Mutations in a minibinder against a bacterial ABM domain-containing protein

The target was a bacterial ABM domain-containing protein.

Target sequence: MIIILARINVRPEKRRELRLTFQAIVEQLRKERGCLRANFYQAAENENEFLVVEEWATHKDTNDHLASDLITVLIGAGSLMVRPPEIMIHTVNNSKKFGSDYQ

Starting binder sequence: DEIEDELAQLLIELYYNIAEFKNFKKKRKKLLKKGDKESEKEIKEFVKKMLKELKKIKKDFKKVLKIENDEEIKRKLKKVEKLIKKVKKL

The two are predicted to dock like this:
Amino acid sequence: MIIILARINVRPEKRRELRLTFQAIVEQLRKERGCLRANFYQAAENENEFLVVEEWATHKDTNDHLASDLITVLIGAGSLMVRPPEIMIHTVNNSKKFGSDYQ
Amino acid sequence: DEIEDELAQLLIELYYNIAEFKNFKKKRKKLLKKGDKESEKEIKEFVKKMLKELKKIKKDFKKVLKIENDEEIKRKLKKVEKLIKKVKKL
Repeated sequence: MIIILARINVRPEKRRELRLTFQAIVEQLRKERGCLRANFYQAAENENEFLVVEEWATHKDTNDHLASDLITVLIGAGSLMVRPPEIMIHTVNNSKKFGSDYQ
Repeated sequence: DEIEDELAQLLIELYYNIAEFKNFKKKRKKLLKKGDKESEKEIKEFVKKMLKELKKIKKDFKKVLKIENDEEIKRKLKKVEKLIKKVKKL
């Protein structure tokens, strides 16, 4: 499983535009093969800070996504941001759910 | 809500074309060094295709602006117009 975290810092006057654009991007993302989850979050402590969280089943699906038109859109949208987005790609070898077990 | 969906799609299309223009500028340097007829045809075809797409985006931004007269939308229309001029210079 692969997790992609994109941290975005928007220019205050561009916040509505970025939210509209990225809400639509995330909806399109969820339809791609191998996308297990995609969400767009606004930080409670900073209204101009956003996080995109993506979960992918395989490296192949992730690589196909990273070569997609949606990454091209992200690059083109750089003018909305105070600085380039910070994108981290994590390979997850093991996962377990905390707090779901009563033992 | 419906107008916001249209605006979001136009913004996606605009940002895609901005990135594609930058990418093609890099490729154009290589094509000019090659200098053959196939490379010249590729440049002409890119210009023709992108102008068609940008003119449609321009028209659609004007349509949205009639419904919602907004300074942000006006700035995007100007950005599209500037990009069209840059593409014509390729």

All structures and binding effects described here were computed, and none was measured.

(1) Gln9Leu+Leu11Ile altered the binder's first helix, where Gln9 had grazed target Gln28 and Leu11 had rested against target Glu17. Following these mutations, the complex showed greatly impaired predicted binding. No reliable binding geometry emerged, and this variant could not separate the two effects. The starting design remained the parent.

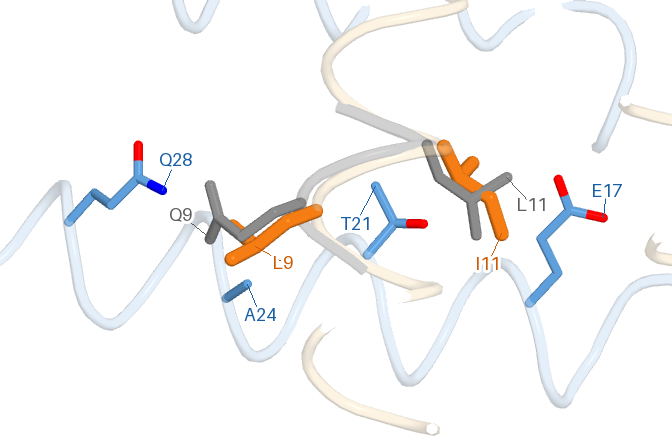
Gln9Leu+Leu11Ile overlaid on the parent's pose, with old side chains gray, new ones orange, and target Glu17, Thr21, Ala24 and Gln28 blue. In every panel, a dashed line is a polar contact in that particular model; a bond that most other predictions lack is treated as absent in the text.

(2) Tyr15Leu replaced a ring that had hydrogen-bonded to target Glu17 and covered target Val73, Gly76, Ala77 and Leu80. The variant was predicted to bind less tightly than the parent and could not be placed with confidence. Leucine lacks both the hydroxyl and the flat face, and probably could not span this patch.

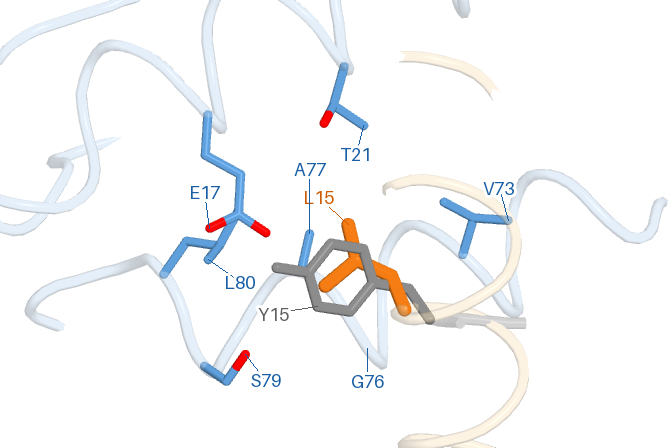
Tyr15Leu with target Glu17, Val73, Gly76, Ala77 and Leu80.

(3) Glu4Lys reversed the charge of a residue that had formed a salt bridge with target Arg16 and touched target Leu20. Taken alone, it was expected to weaken binding. Its placement was uncertain, plausibly because attraction to the arginine had become repulsion.

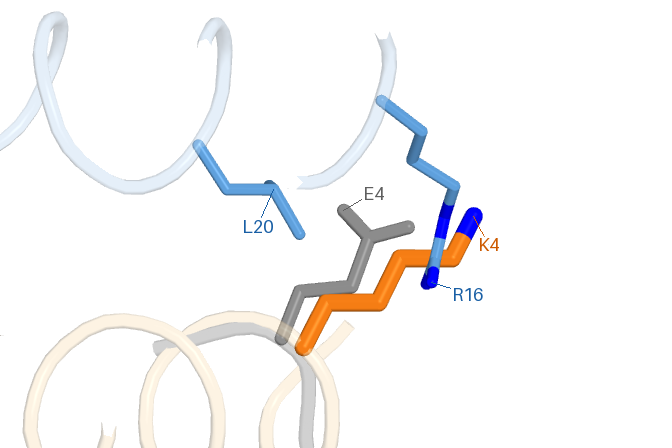
Glu4Lys overlaid on the parent's pose beside target Arg16 and Leu20.

(4) Leu11Ile changed only the residue lying against target Glu17. Following this mutation, predicted binding fell sharply and no dependable pose remained, enough to account for the first variant's result. Isoleucine branches next to the backbone, and that shape probably fitted this helical site poorly.

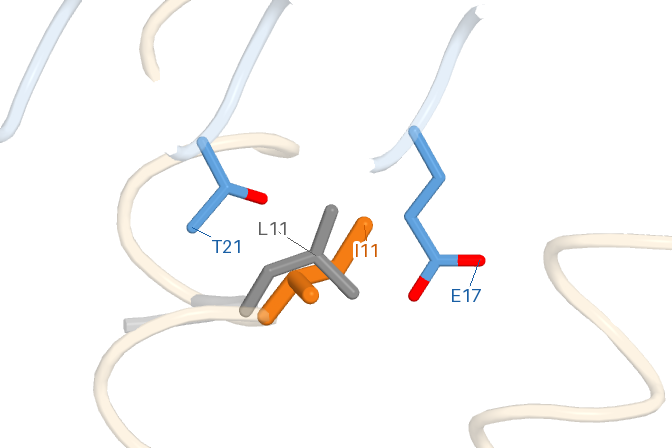
Leu11Ile overlaid on the parent's pose beside target Glu17 and Thr21.

(5) Glu4Ala+Ala8Phe+Tyr15Phe+Ala19Asp removed the polar groups paired with target Arg16 and Glu17, and enlarged the alanines facing target Leu20 (Ala8) and target Thr72 and Ile75 (Ala19). The variant was modelled as binding less tightly than the parent, with no clear orientation. Lost polar bonds or crowding could have contributed.

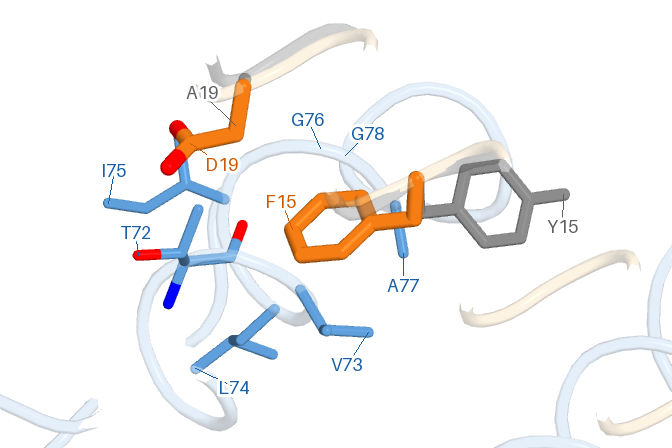
Tyr15Phe+Ala19Asp overlaid on the parent's pose near target Thr72, Val73, Ile75 and Gly76.

(6) Glu4Ala+Tyr15Phe removed the salt bridge to target Arg16 and the hydrogen bond to target Glu17 while sparing both alanines. On its own, this pair was also expected to weaken binding, and its contacts could not be assigned. At least one of the two polar groups therefore seemed to matter.

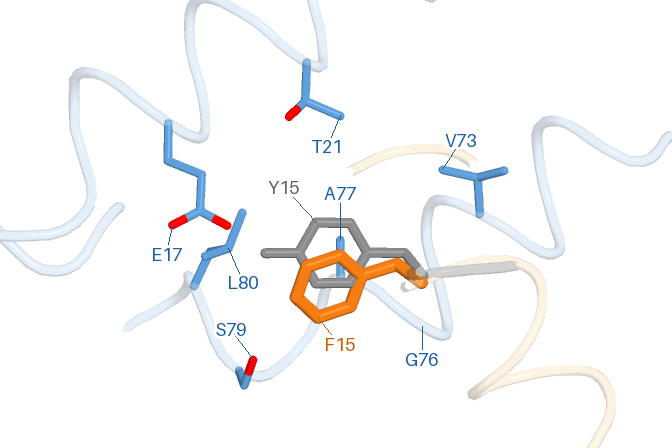
Tyr15Phe overlaid on the parent's pose near target Glu17, Gly76, Ala77 and Leu80.

(7) Tyr16Ile+Glu20Lys replaced a ring lying across target Asp69, Thr72 and Val73, and a glutamate that had brushed the same threonine. Following these mutations, predicted binding was essentially unchanged, and the parent was kept. Ile16 touched only target Thr72, Lys20 made no lasting contact, and binder Ile12 lost target Val73. The tyrosine's broad contact appeared dispensable in this combination.

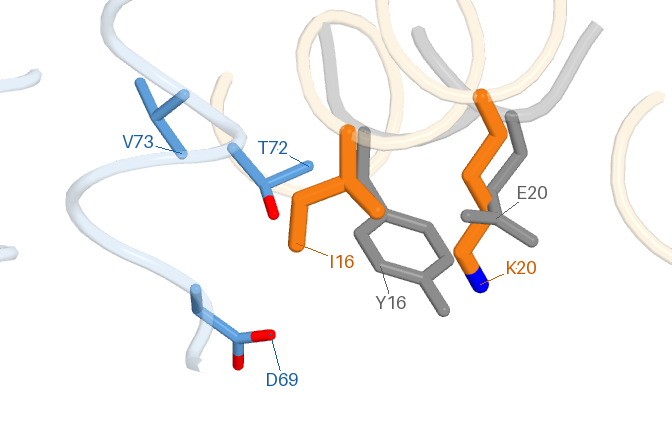
Tyr16Ile+Glu20Lys with target Asp69, Thr72 and Val73.

(8) Ala8Leu enlarged a methyl side chain that had sat against target Leu20. The variant was predicted to bind less tightly than the parent and found no convincing pose. The helix probably approached the target too closely here to admit leucine.

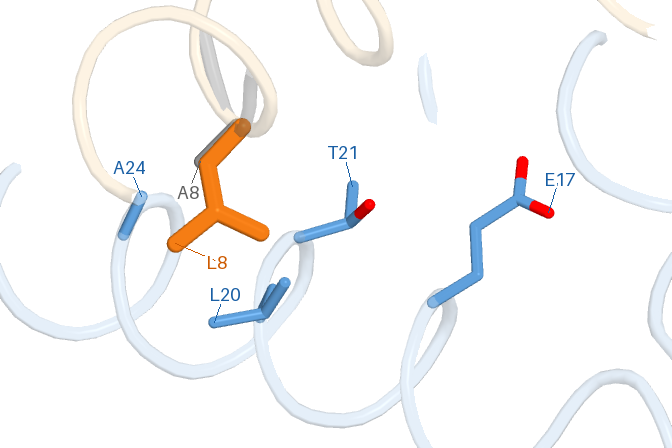
Ala8Leu overlaid on the parent's pose near target Glu17, Leu20, Thr21 and Ala24.

(9) Gln9Asn+Lys79Leu shortened the residue grazing target Gln28 and replaced a third-helix lysine hydrogen-bonded to target Ser79. Taken together, the mutations were expected to leave binding about level, and they were not retained. Asn9 still grazed the glutamine, Leu79 had no steady partner, and binder Ala8 lost target Leu20. The lysine's hydrogen bond apparently contributed little.

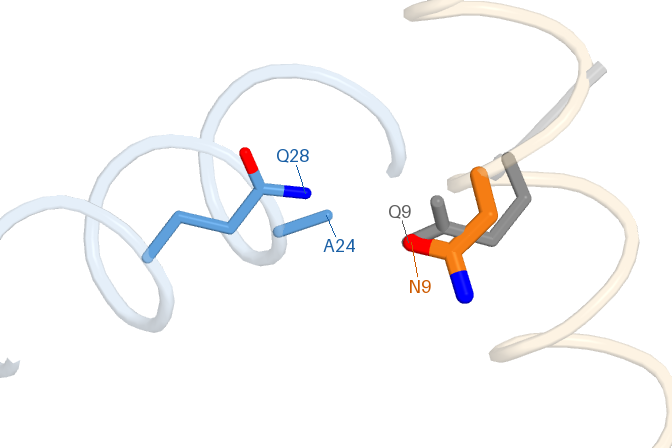
Gln9Asn with target Ala24 and Gln28.

(10) Ala8Ile put a β-branched residue in place of the alanine touching target Leu20. Following this mutation, the complex showed impaired computed binding and an uncertain geometry. As with leucine, lack of room was the likely cause.

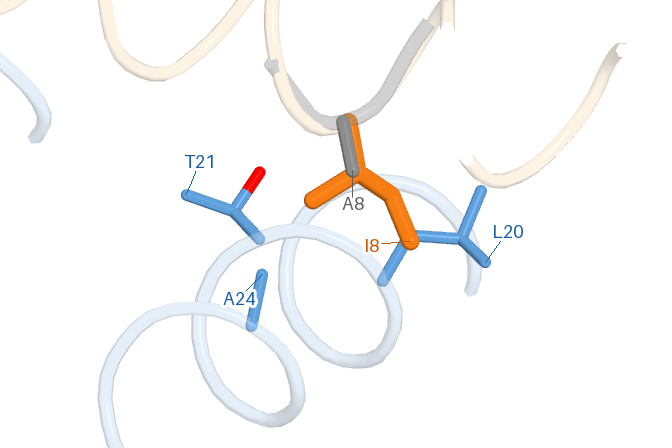
Ala8Ile overlaid on the parent's pose near target Leu20, Thr21 and Ala24.

(11) Asn23Arg lengthened a first-helix residue that had made no consistent target contact. The variant was predicted to bind more tightly and became the parent. Arg23 just reached target Thr72, too faint a contact to explain the gain, although arginine's reach and greater helix propensity may have helped.

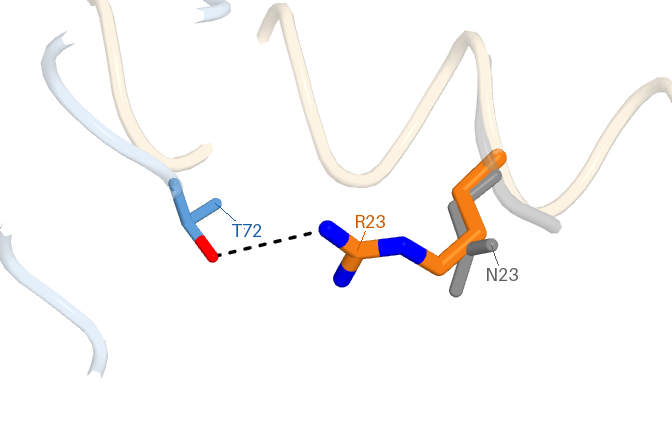
Asn23Arg with target Thr72.

(12) Glu72Asp shortened a third-helix acid that had formed a salt bridge with target Lys14 while lying near the like charge of target Glu17. Taken alone, it was expected to bind about as tightly as the parent, which was kept. Asp72 made no persistent contact, so the lost attraction and relieved repulsion may have cancelled.

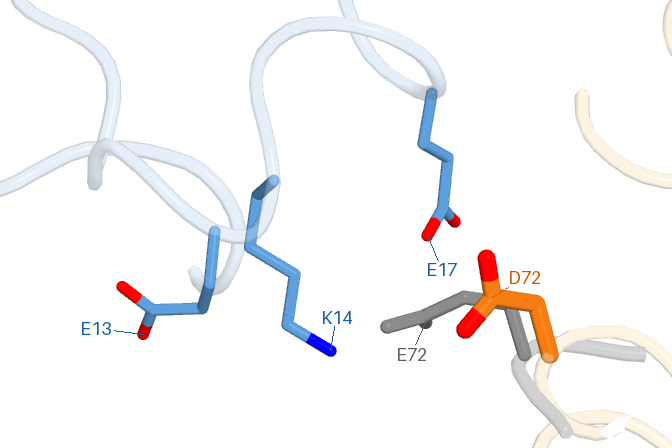
Glu72Asp with target Glu13, Lys14 and Glu17.

(13) Leu7Ala+Gln9Arg+Tyr16Phe+Glu20Phe ran along the first helix. In the parent, Leu7 had skimmed target Arg16 and Leu20, Gln9 had hydrogen-bonded to target Gln28, Tyr16 had covered target Asp69, Thr72 and Val73, and Glu20 had brushed that threonine. Following these mutations, predicted binding was severely impaired. No trustworthy pose remained, and no single mutation could be blamed.

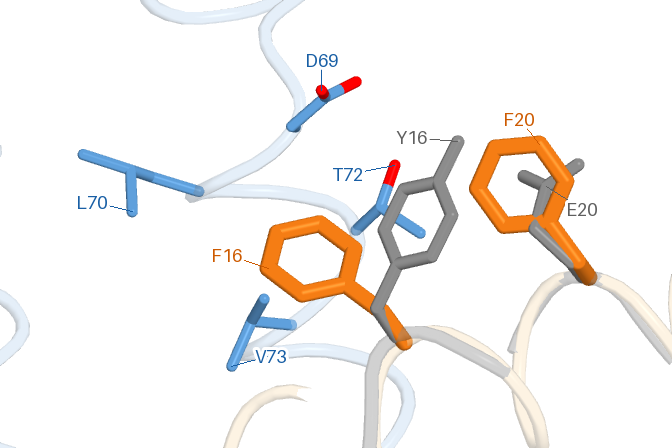
Tyr16Phe+Glu20Phe overlaid on the parent's pose near target Asp69, Leu70, Thr72 and Val73.

(14) Gln9Arg+Tyr15Ile+Ala19Asp+Lys76Leu replaced the partner of target Gln28, the tyrosine and lysine bonded to target Glu17, and the alanine against target Thr72 and Ile75. The variant was computed to bind less tightly than the parent, and in a different pose. Ile15 lay on target Ala24, Ile25, Gln28, Leu70 and Val73, Asp19 paired with target Lys31, Leu76 met target Gly76, and Arg9 had no steady partner. These contacts apparently did not compensate for the original ones.

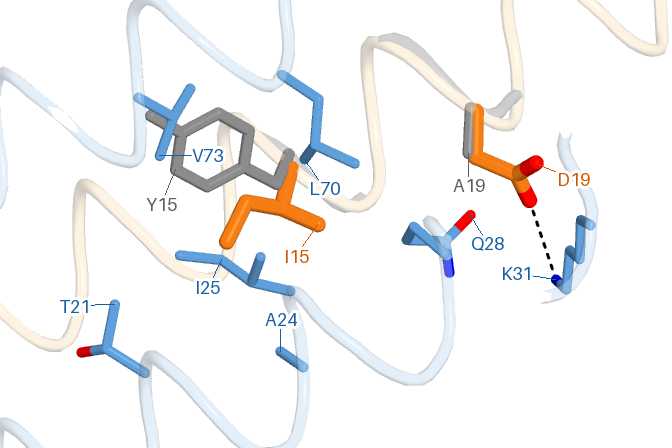
Tyr15Ile+Ala19Asp, with the parent overlaid on the variant's pose, near target Ala24, Ile25, Gln28, Lys31 and Val73.

(15) Ala19Gly+Lys76Asn removed the methyl against target Thr72 and Ile75, and a lysine salt-bridged to target Glu17 but close to target Lys14. As a pair, they were expected to tighten binding greatly, and both were carried forward. Gly19 lightly touched target Thr72, Ile75 and Gly76, and Asn76 hydrogen-bonded to target Glu17. Binder Leu11 and Ile12 gained target Thr21 and Tyr15 settled against target Glu17, although Ile12 lost target Val73. A closer approach of the helix or reduced repulsion could explain the gain, but neither mutation was tested alone.

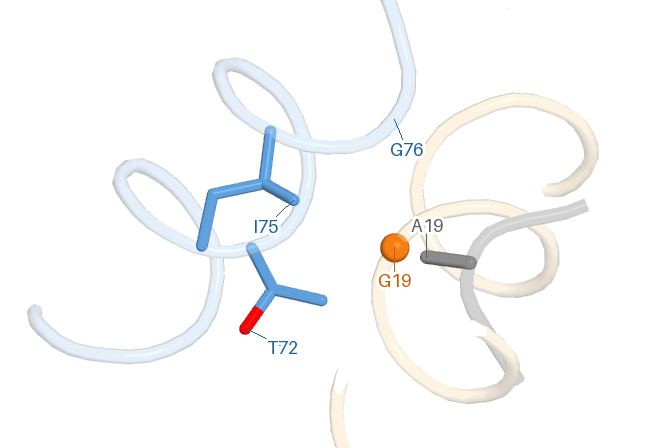
Ala19Gly with target Thr72, Ile75 and Gly76.

(16) Glu4Val+Lys22Tyr+Arg23Tyr+Lys79Phe exchanged charged residues for aliphatic or aromatic ones. Glu4 had paired with target Arg16, Lys22 had hydrogen-bonded to the backbone of target Ile75, Arg23 had by now bonded to target Ser68 and Thr72, and Lys79 had skimmed target Glu17, Ser79 and Leu80. Following these mutations, modelled binding was far weaker and the pose unresolved. The combined loss of polar bonds was a plausible cause.

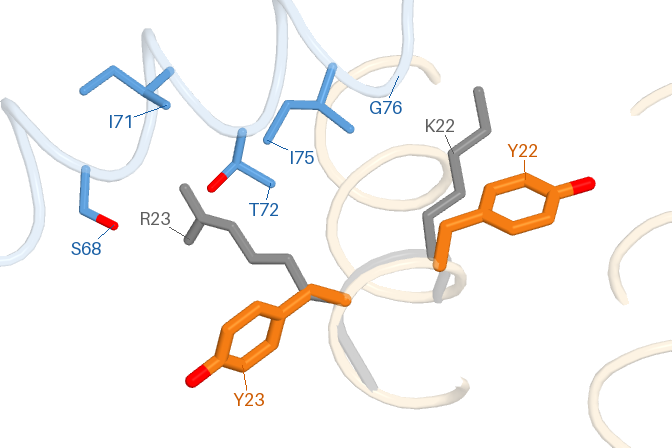
Lys22Tyr+Arg23Tyr overlaid on the parent's pose near target Ser68, Thr72 and Ile75.

(17) Glu4Lys+Glu72Lys reversed two acids that both formed salt bridges with target Arg16 in this parent, with Glu72 also near target Glu17. The variant was predicted to bind far less tightly and had no reliable placement. Repulsion from the arginine was the likely reason, consistent with Glu4Lys alone.

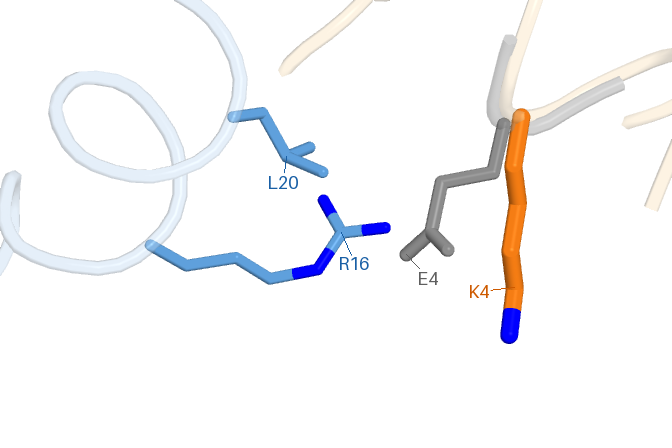
Glu4Lys overlaid on the parent's pose beside target Arg16 and Leu20.

(18) Glu6Lys+Ile12Ala+Lys22Ile+Lys26Arg replaced Ile12, which had lain on target Thr21, Ala24 and Ile25, Lys22, which had touched target Ile75 and bonded to its backbone, and two residues without steady contacts. Taken as a whole, the variant was expected to bind more tightly than the parent, and it was kept. Ala12 retained target Ile25, Ile22 rested on target Ile75, and Lys6 and Arg26 remained unengaged. Binder Leu7 and Leu11 gained target Leu20 and Tyr15 gained target Thr21, while Gln9 lost its hydrogen bond to target Gln28. A smaller residue 12 may have let its neighbours pack more closely, but its effect was not isolated.

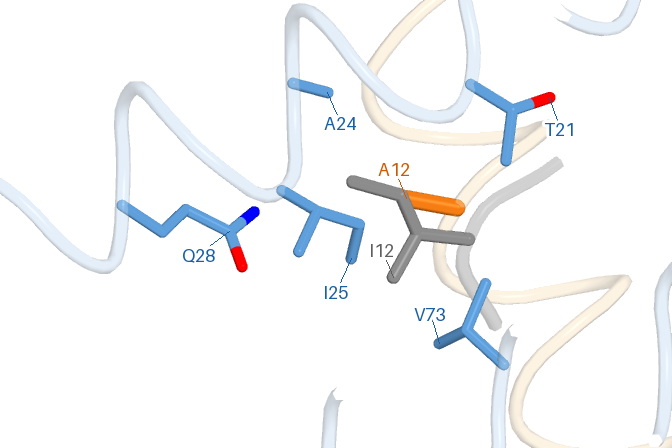
Ile12Ala with target Thr21, Ala24, Ile25, Gln28 and Val73.

The best design overall carried Glu6Lys+Ile12Ala+Ala19Gly+Lys22Ile+Asn23Arg+Lys26Arg+Lys76Asn. It had a confidently modelled interface and was predicted to bind far better than the starting design.

Final binder sequence: DEIEDKLAQLLAELYYNIGEFIRFKRKRKKLLKKGDKESEKEIKEFVKKMLKELKKIKKDFKKVLKIENDEEIKRNLKKVEKLIKKVKKL

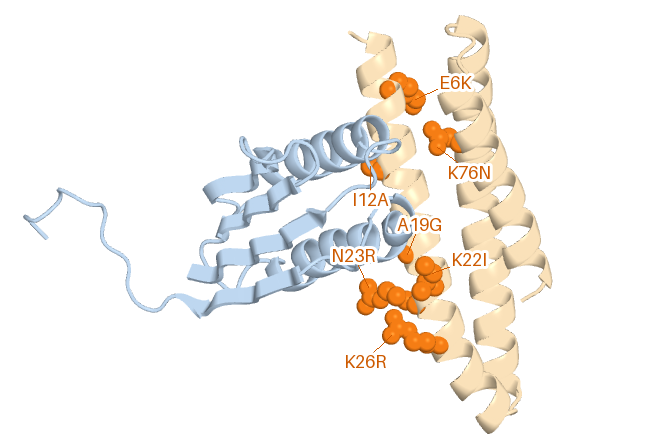
The final complex, with the target pale blue, the binder pale orange and side chains that differ from the start as orange spheres.

The predictions favored an interface carried by the binder's first helix: an acid at position 4 for target Arg16, alanine at 8 against target Leu20, leucine at 11 across target Glu17, Leu20 and Thr21, and tyrosine at 15 to bond with target Glu17 and cover target Gly76, Ala77 and Leu80. They also favored arginine at 23, which ultimately bonded to target Ser68 and Thr72. Small residues at 12 and 19, isoleucine at 22 and a neutral amide at 76 were favored within combinations only. The predictions argued against positive charge facing target Arg16, bulk at position 8, isoleucine at 11, and an aliphatic residue in place of binder Tyr15.